Our target is the E1B protein, small T-antigen, from Human mastadenovirus E, and its sequence is: MEIWTVLEDFHKTRQLLENASNGVSHLWRFCFGGDLAKLVYRAKQDYREQFEDILRECPSLFDALNLGHQSHFNQRISRALDFTTPGRTTAAVAFFAFIFDKWSQETHFSRDYQLDFLAVALWRTWKCQRLNAIPATCRYSR
The binder we start from, our initial reference, is: MDLDEMTEEELTEFLQFLLKAASIVEEIISRTSGEEREELERILKQLFVMKLKILFVLIDQDLREELSS

Modelled complex:
């Protein structure tokens, strides 16, 4: 299944994030996660150090997450996300899966809330960018 | 600058440069207030965006090379 097709559906987006996270065993991901989740997981692991380095210099991103401030998180992240190719889209999803792994270690929010929060952010950013490829203006929910 | 025309090594060097630049800007922010601080915070946000765009290109290149074999 093509990654852009997955991002059209919120529930498939959420499932992809979960299946690419450290919270899913390697065996389960291999057997039931699908090729796309394996690819996202590999990108997340191979570039883990670089993702860590970038996030270390942006502590305010986790401030927004820990306060549950969806609109502030989206404002911070939306301009950085690049969905122009399947590879760049895979990298964006891998970045979100890395954020999930890191956030889940240091928060009082439930895992379901965390997955919902990140999947909504990713799914809305994708949908907004697709609508902006047509002349009509699209705005994120604030 | 056209990131699509850069090699993996050039992109990696550029990313490392931006990480150092962001660290310096953060240090200056800690000693700064008012309008100057707001401008520096704006620069730091732009650096964050640029670093991620570079990393996404690096990952894209890596995935294409592996998938094309």
């Amino acid at each position: 299944m093509e990654i852009w097709t997955v991002l059209e559906d919120f529930h498939k987006t959420r499932q992809l994030l979960e299946n690419a996270s450290n919270g899913v065993s390697h065996l389960w991901r291999f057997c039931f996660g699908g090729d796309l989740a394996k690819l996202v997981y590999r990108a997340k692991q191979d570039y883990r150090e670089q993702f860590e380095d970038i996030l270390r210099e942006c502590p305010s991103l986790f401030d927004a997450l820990n306060l549950g401030h969806q609109s502030h998180f989206n404002q911070r992240i939306s301009r950085a996300l690049d969905f122009t190719t399947p590879g760049r889209t895979t990298a964006a999803v891998a970045f979100f899966a890395f954020i999930f792994d890191k956030w889940s270690q240091e928060t009082h929010f439930s895992r379901d809330y965390q997955l919902d929060f990140l999947a909504v952010a990713l799914w809305r950013t994708w949908k907004c960018q697709r609508l902006n490829a047509i002349p009509a203006t699209c705005r994120y929910s604030r | 600058m056209d990131l699509d025309e850069m090699t993996e090594e050039e992109l990696t060097e550029f990313l490392q440069f931006l990480l150092k630049a962001a660290s310096i800007v953060e240090e200056i922010i800690s000693r700064t207030s008012g309008e100057e601080r707001e401008e520096l915070e704006r620069i730091l946000k732009q650096l964050f965006v640029m670093k991620l765009k570079i990393l996404f290109v690096l990952i894209d290149q890596d995935l294409r090379e592996e998938l094309s074999s």
Every structure and every effect on binding discussed here is the output of a computation; nothing has been measured in a laboratory.

Let's begin with three substitutions made together in the binder's second helix: L52D, D60N and E66Q. How does this variant bind the target compared with the reference? It is predicted to bind far more weakly. In the reference, binder Leu52 packs against target Ile54, Ala80 and Phe95. Binder Asp60 hydrogen-bonds to target Thr85 and forms a salt bridge with target Arg88, while binder Glu66 pairs with target Arg42. The variant gets no reliable placement on the target, so its new contacts can't be read. A plausible reason is that Asp52 puts a charge where the target is greasy, but the two lost acids may matter as well. The reference stays as it is.

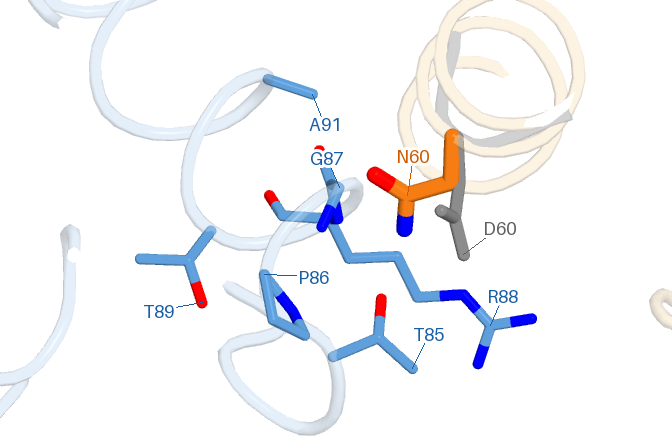
Binder substitution D60N, with the old side chain in gray, the new one in orange and target residues, including Thr85, Gly87 and Arg88, in blue; the variant is laid onto the earlier design's pose. These views use one predicted model apiece and draw its polar contacts as dashes; only those that persist from model to model count as bonds in the text.

True or false: D4W, E26Y and L55F together would boost the binder's affinity for the target? False; the predicted affinity falls a long way. Binder Asp4, in the loop before the first helix, gives up its salt bridge with target Arg88, and Trp4 only packs against that arginine. Binder Glu26 sits near target Glu57, an unfavorable pairing of like charges, but Tyr26 finds no steady partner. In the second helix, Leu55 touches target Tyr47, Gln50, Phe51 and Ile54; Phe55 keeps only Gln50 and Ile54. Perhaps the bulkier ring fits less well there, though the three changes can't be separated. The reference is unchanged.

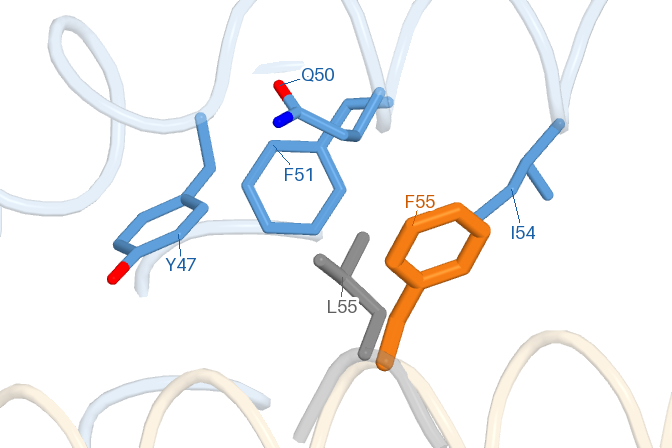
Binder substitution L55F beside target Tyr47, Gln50, Phe51 and Ile54.

Now take E26Q, K45Y and L55Y. Where does this variant stand relative to the reference in terms of binding the target? Far behind it, by prediction. Binder Lys45 lies against target Arg76 despite their matching charges, and Tyr45 looks like an improvement on paper: it still packs there and adds a hydrogen bond to that arginine's backbone. Gln26 hardly meets target Glu57. Tyr55, like the phenylalanine before it, holds target Gln50 and Ile54 but loses Tyr47 and Phe51. Binder Phe48 also lets go of target Ile77. One inference is that position 55 prefers a compact, greasy side chain to a large aromatic one. We keep the same reference.

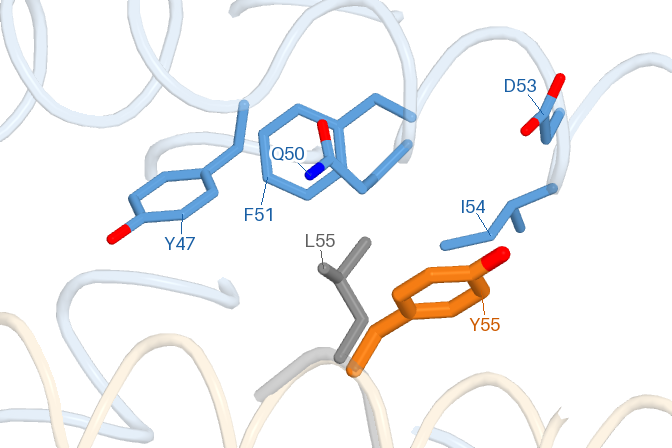
Binder substitution L55Y beside target Tyr47, Gln50, Phe51, Asp53 and Ile54.

Does the binder bind the target better with L15F, L19Y and E66F? No, worse, according to the model. Two of these sites are on the first helix. Binder Leu15 has only a slight contact with target Gln50, and Phe15 packs against target Ile54 instead. Binder Leu19 rests on target Asp53 and Ile54; Tyr19 keeps Asp53 but swaps Ile54 for Glu57. Near the end of the second helix, Glu66 loses its salt bridge with target Arg42, and Phe66 merely packs on it. That lost charge pairing may account for part of the decline, since the first helix still has contacts. The reference stands.

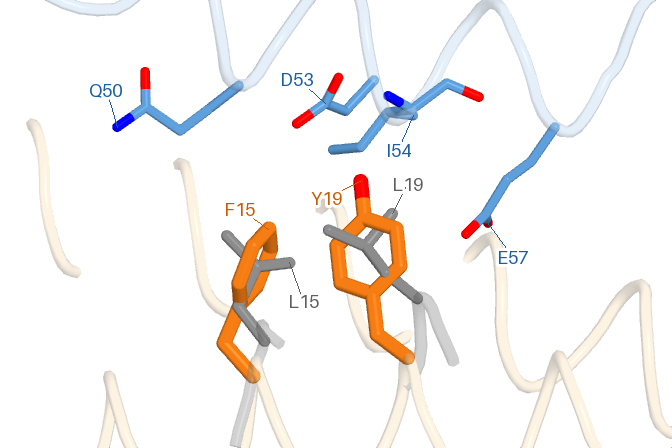
Binder substitutions L15F and L19Y beside target Gln50, Asp53, Ile54 and Glu57.

What happens with L19E, F48R and I59V? How does this variant bind the target compared with the reference? Its binding is predicted to be far weaker. Binder Glu19 now faces target Asp53, acid against acid. Binder Phe48, in the second helix, packs on target Ile54, Cys58 and Ile77; Arg48 keeps Cys58, packs on Glu57 and hydrogen-bonds to that residue's backbone, but loses both isoleucines. Binder Ile59 touches target Tyr47, Phe51 and Ala91, and the shorter Val59 loses Phe51. The likeliest inference is that a charged side chain is a poor replacement for a greasy one at 48, with the other two changes possibly adding to the harm. Nothing carries forward.

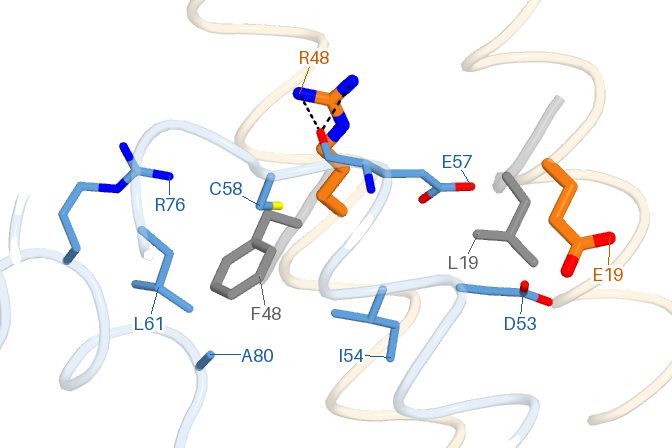
Binder substitutions L19E and F48R beside target residues including Asp53, Ile54, Glu57, Cys58 and Arg76.

True or false: L15E, E26K and R64Q would raise the binder's affinity for the target? False; the predicted affinity goes down. You might expect Lys26 to pair with target Glu57, since opposite charges attract, yet it makes no steady contact. Glu15 loses even the slight touch that Leu15 had on target Gln50, and position 64 has no steady partner before or after. Elsewhere, binder Leu19 loses target Asp53 and binder Lys51 loses target Ile54. These small losses point the right way but don't fully explain the result. The reference remains the starting design.

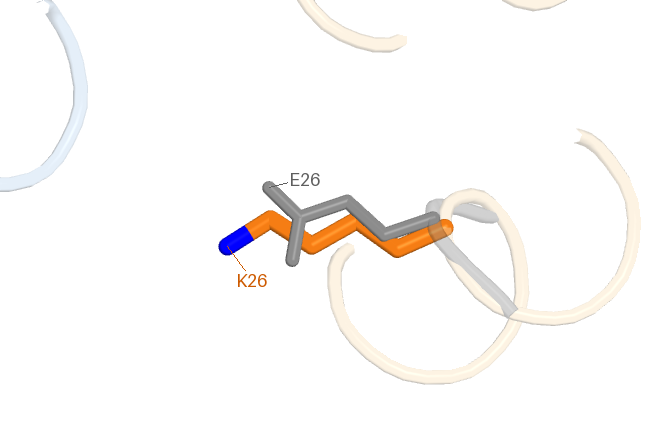
Binder substitution E26K, with the earlier binder laid onto the new pose; no target residue is close enough to be drawn.

Consider E26G, K45E and F56M. Where does this variant stand relative to the reference in terms of binding? Ahead of it, the computation says. Glu45 now forms a salt bridge with target Arg76, where Lys45 had set like charges side by side. Gly26 makes no steady contact, but the acid near target Glu57 is gone, and neighboring binder Ala22 packs on that residue. In the second helix, Phe56 packs on target Leu81, Ala91, Ala92 and Phe95; Met56 keeps the first three and exchanges Phe95 for Asp82. Better charge matching is a reasonable inference, though the trial doesn't isolate it. All three substitutions carry forward into a new reference.

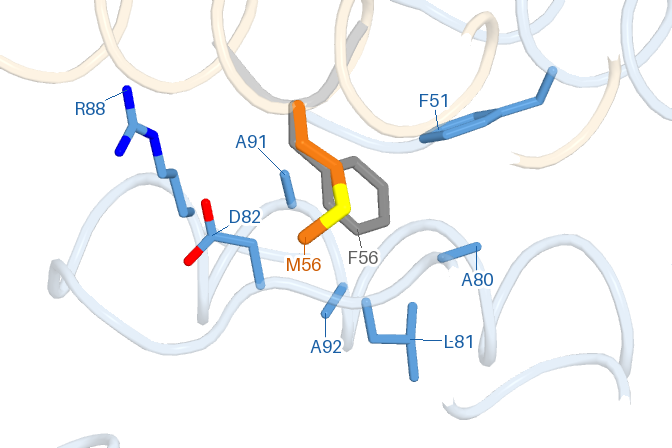
Binder substitution F56M beside target residues including Leu81, Asp82, Ala91 and Ala92.

Does the binder bind the target better with K51F, D62G and E66R added to this reference? No, about the same, as far as the model can tell. Phe51 keeps the packing of Lys51 on target Ile54 and adds Gln50. Asp62 hydrogen-bonds to target Tyr47 but lies near target Asp46, so Gly62 gives up a bond and an awkward like-charge pairing together. Arg66 loses the salt bridge with target Arg42, now a like charge nearby, and gains one with target Asp46. Gains and losses plausibly cancel. The reference doesn't change.

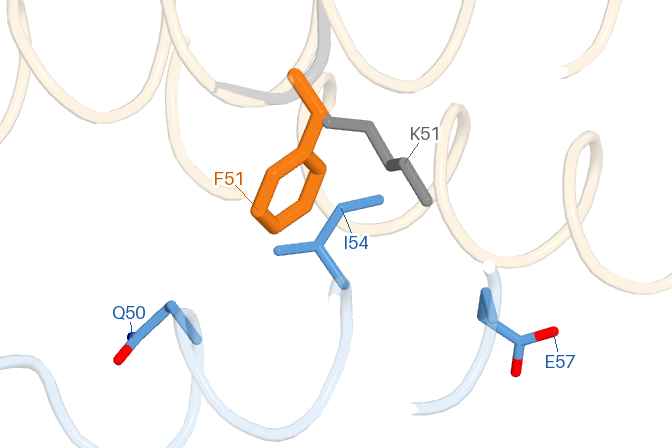
Binder substitution K51F beside target Gln50, Ile54 and Glu57.

Here is a substitution by itself: D62K. How does the variant bind the target compared with the reference? Its predicted binding is on a par. Lys62 only grazes target Tyr47, so the hydrogen bond and the packing made by Asp62 are both lost. Why no penalty? Perhaps because the acid's closeness to target Asp46 goes too, which would offset the loss. With nothing else altered, this trial suggests that position 62 isn't critical in this background. The reference is kept without the lysine.

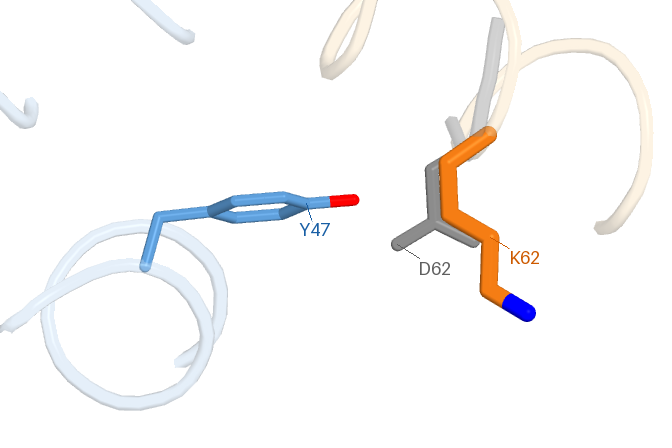
Binder substitution D62K beside target Tyr47.

True or false: L15F, M56G and V57P would boost the binder's affinity for the target? False; a steep drop in affinity is predicted. Met56 packs on target Leu81, Asp82, Ala91 and Ala92, whereas Gly56, with no side chain to offer, has only faint contacts. Pro57 does pack on target Arg88, which Val57 hardly reached, and Phe15 packs on target Gln50 and Ile54. Those gains evidently don't make up the difference. The empty space at 56 may be costly, and proline is also a poor fit within a helix, so the blame can't be assigned to one change. The reference holds.

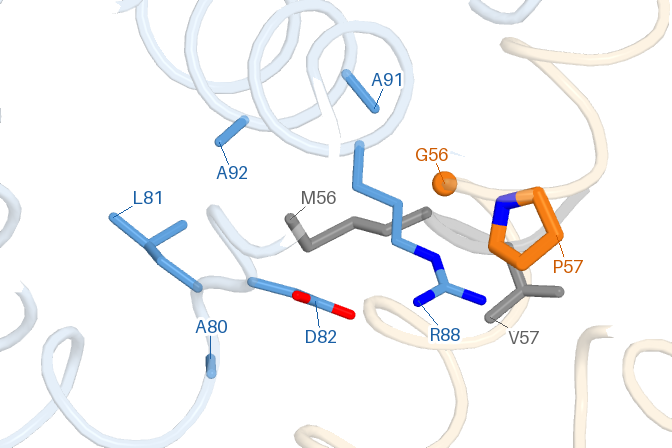
Binder substitutions M56G and V57P beside target residues including Leu81, Asp82, Arg88 and Ala91.

What about D4Q, F48I and D60N? Where does this variant stand relative to the reference in binding the target? Far behind, on the computed result. In the current reference, binder Phe48 reaches target Ile54, Cys58, Ile77 and Phe95. Ile48 is greasy too, but smaller, and it packs only on Glu57 and Cys58. Gln4 barely meets target Arg88. Asn60 keeps its hydrogen bond to target Thr85 and adds one to the backbone of Gly87, yet loses the salt bridge with Arg88. Losing two acids that pair with one arginine probably hurts, alongside the reduced packing at 48. We stay with the same reference.

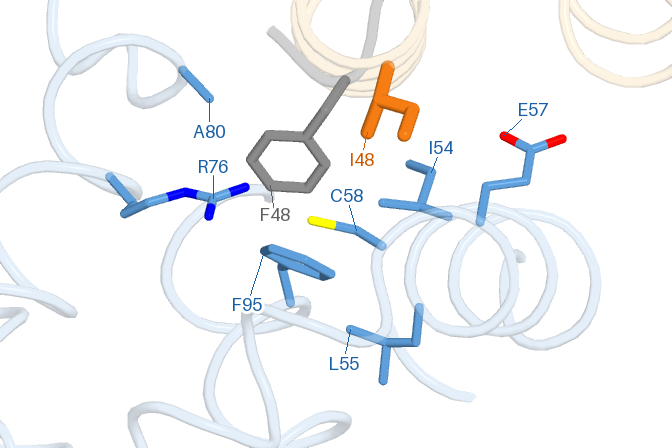
Binder substitution F48I beside target residues including Ile54, Glu57, Cys58 and Phe95.

Does the binder bind the target better with L15K, F48L and L52K? No, much worse, the model predicts. Leu48 nearly loses touch with the target, apart from a light contact with Glu57. Lys52 still packs on target Ala80 and picks up Ile54, but it no longer packs on Phe95. Lys15 finds no steady partner. Binder Lys51 gains a salt bridge with target Glu57, and binder Met56 gains Phe95, without rescuing the design. A fair inference is that Leu48 is too small to replace the phenylalanine's broad contact, while the charge at 52 may add to the damage. The reference is retained.

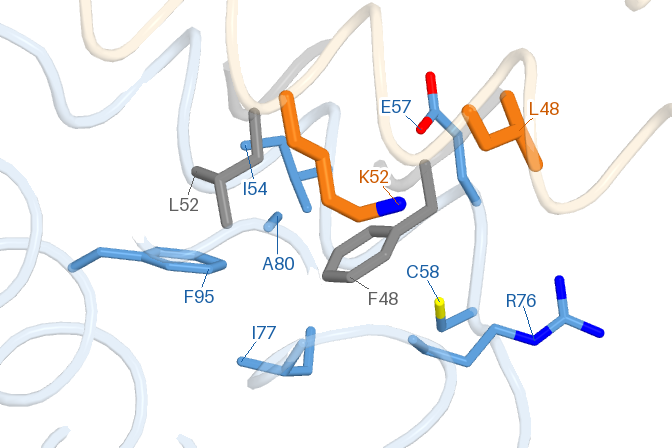
Binder substitutions F48L and L52K beside target residues including Ile54, Glu57, Ala80 and Phe95.

Next come M56Q, I59L and D60L. How does this variant bind the target compared with the reference? Much more weakly, by prediction. The variant has no trustworthy pose, so we can only list what is at stake: Met56 on target Leu81, Asp82, Ala91 and Ala92; Ile59 on target Tyr47, Phe51 and Ala91; and Asp60 paired with target Arg88. Leu60 can't carry the charge that this salt bridge needs, which is one likely reason. How much the other two contribute is unknown. No substitution is adopted.

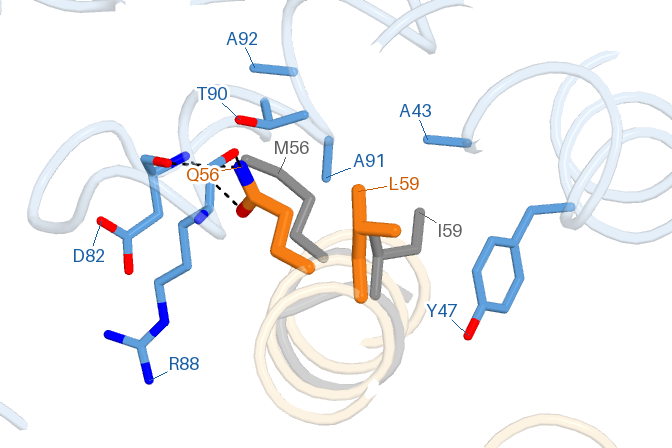
Binder substitutions M56Q and I59L beside target residues including Tyr47, Asp82, Ala91 and Ala92.

True or false: K51M, on its own, would boost the binder's affinity for the target? True, the predicted affinity goes up. Binder residue 51 packs on target Ile54 both before and after. What differs is the nature of the side chain: methionine is uncharged and greasy, which plausibly suits an isoleucine better than lysine does. Elsewhere, binder Leu15 now packs on target Gln50, and the backbone of binder Ser23 hydrogen-bonds to target Glu57. Since this is the only substitution, the predicted gain belongs to it. Met51 joins Gly26, Glu45 and Met56 in the new reference.

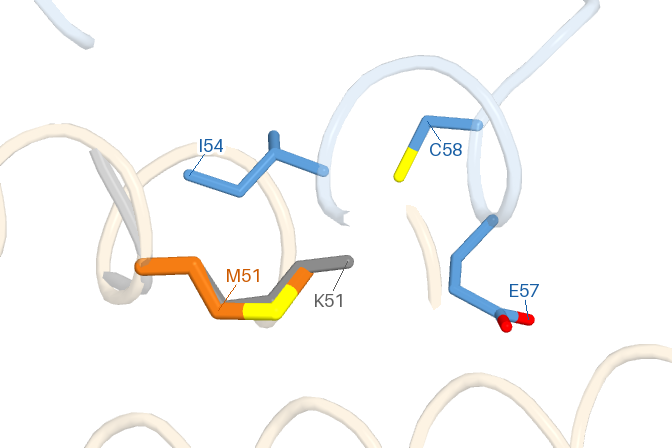
Binder substitution K51M beside target Ile54, Glu57 and Cys58.

Now a return to an earlier residue, M56F. Where does the variant stand relative to the reference in terms of binding the target? Level with it, the computation suggests. Phe56 regains target Phe95 and loses Asp82, while keeping Leu81, Ala91 and Ala92. Binder Leu15 loses target Gln50, and binder Lys53 loses Ala80. Both side chains are large and mostly greasy, which may be why either serves. It also hints that F56M contributed little to the earlier gain, though the background has since changed. Met56 stays in the reference.

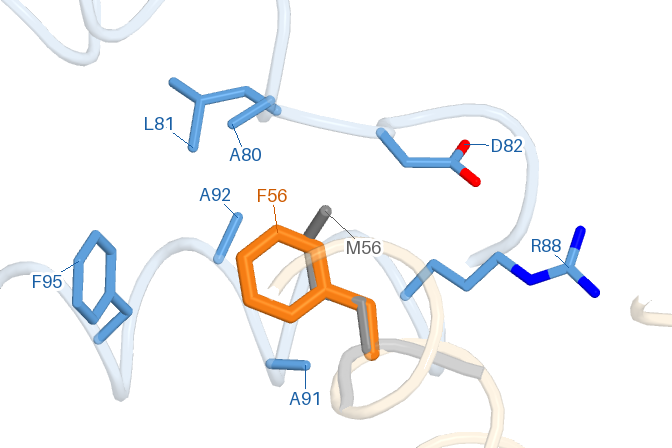
Binder substitution M56F beside target residues including Leu81, Asp82, Ala91 and Phe95.

Does the binder bind the target better with V57A, D62K and L67A? Yes, better, in the model's estimate. The direct contacts offer little explanation. Ala57 touches target Arg88 as faintly as Val57 did, Lys62 only brushes target Tyr47, and position 67 has no steady contact either way. The visible gains are elsewhere: binder Phe48 adds target Ala80, and binder Leu58 packs on target Tyr47. D62K was level when tried alone on an earlier reference, so the improvement may depend on the other changes or on the combination. All three substitutions enter the reference.

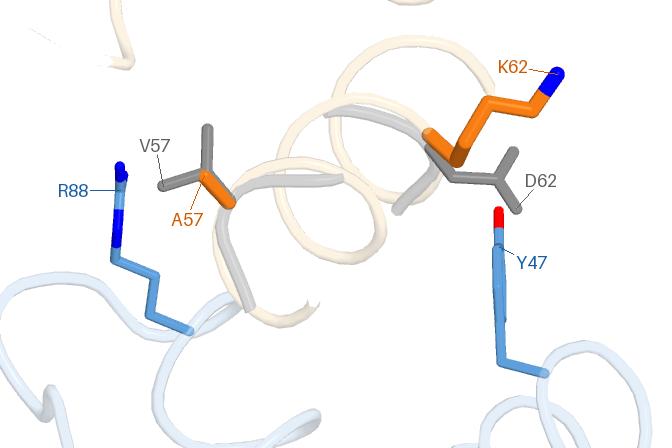
Binder substitutions V57A and D62K beside target Tyr47 and Arg88.

Take L15V, L52R and K62L. How does this variant bind the target compared with the reference? Far more weakly, the prediction says. Again there is no dependable pose to examine. In the reference, Leu52 packs on target Ala80 and Phe95, Leu15 packs on target Gln50, and Lys62 hardly touches anything. Arg52 brings a positive charge to a greasy patch, a plausible cause that agrees with the poor showing of aspartate and lysine there, although each arrived in company. The reference is untouched.

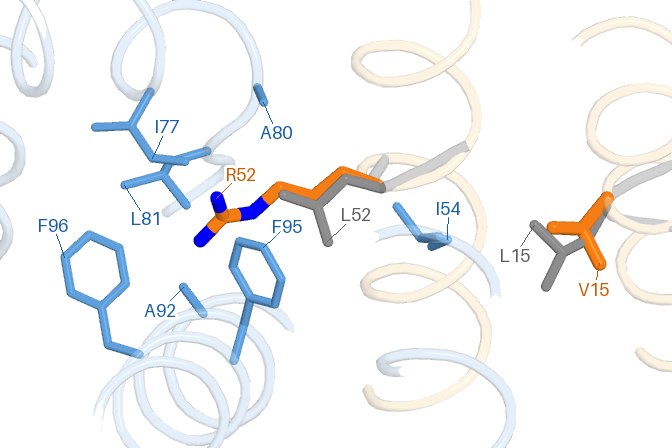
Binder substitutions L15V and L52R beside target residues including Ile54, Ala80, Leu81 and Phe95; the variant is laid onto the earlier design's pose.

True or false: L44I, F48Y and I59A would increase the binder's affinity for the target? False; affinity is predicted to fall sharply. Phe48 by now packs on target Ile54, Cys58, Leu61, Ile77, Ala80 and Phe95. Tyr48 keeps Cys58 alone and hydrogen-bonds to the backbone of Arg76. Ala59 retains target Tyr47 but loses Phe51 and Ala91, and Ile44 has a weaker hold on Cys58 than Leu44. The lost greasy contact at 48 and 59 probably outweighs one new hydrogen bond. The reference is as before.

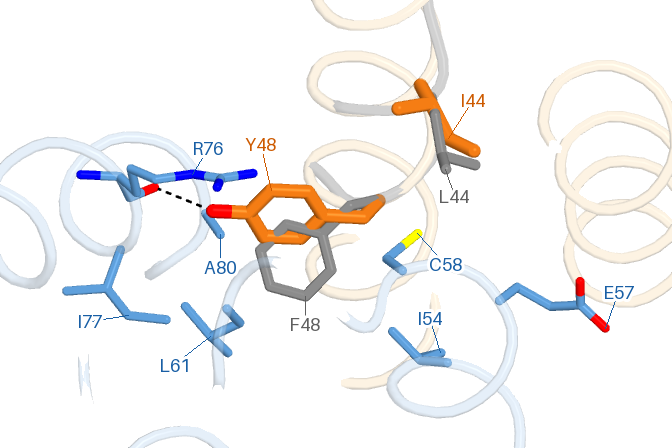
Binder substitutions L44I and F48Y beside target residues including Ile54, Cys58, Arg76 and Ile77.

And D4Q, L19P and E45K: where does this variant stand relative to the reference in binding the target? Behind it, by the model's reckoning. Glu45 currently forms salt bridges with target Arg76 and Arg79; Lys45 breaks both and only packs on Arg76. Gln4 again has just a faint contact with target Arg88. Pro19 keeps target Asp53 but loses Ile54. The common thread is probably charge, with two acids that faced target arginines now gone, though a proline in the first helix could also do harm. None of the three is adopted.

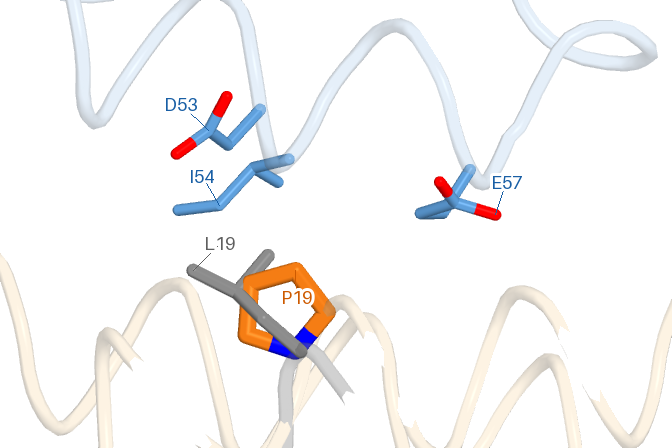
Binder substitution L19P beside target Asp53, Ile54 and Glu57.

So the best design overall is the reference that took in V57A, D62K and L67A. It differs from the start by E26G, K45E, K51M, F56M and those three, and it is predicted to bind far better than the starting design: MDLDEMTEEELTEFLQFLLKAASIVGEIISRTSGEEREELERILEQLFVMMLKILMALIDQKLREEASS

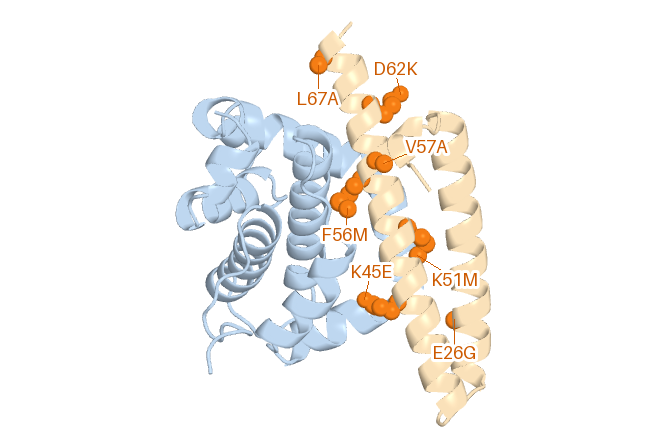
The whole complex of the final design, with the target in pale blue, the binder in pale orange and the side chains that differ from the start as orange spheres.

What, then, does this target want from a binder? The predictions favor a second helix with a greasy face. Phe48 looks central: arginine, isoleucine, leucine and tyrosine all appeared in much weaker variants. Leu52, Leu55 and Ile59 follow the same pattern, with charge to be avoided at 52 and large aromatics at 55. At 56, methionine and phenylalanine seem interchangeable, while glycine and glutamine came with heavy losses. Because most of these substitutions arrived in groups, their separate costs remain uncertain.

Around that face, the predictions favor acids opposite the target's arginines: Asp4 and Asp60 for Arg88, Glu45 for Arg76 and Arg79, and Glu66 for Arg42. The case for 66 is softer, since arginine there sat in a variant that held level. Near target Glu57, an acid at 26 seems best avoided, but lysine, glutamine and tyrosine brought no evident benefit. On the first helix, Leu19 is worth keeping greasy, and no replacement for Leu15 appeared in an improved design.

The clearest single lesson is Met51, a greasy side chain over target Ile54, because it was tested alone. Position 62 looks tolerant of lysine, and the small changes at 57 and 67 are best treated as part of a successful combination, not as proven gains in themselves.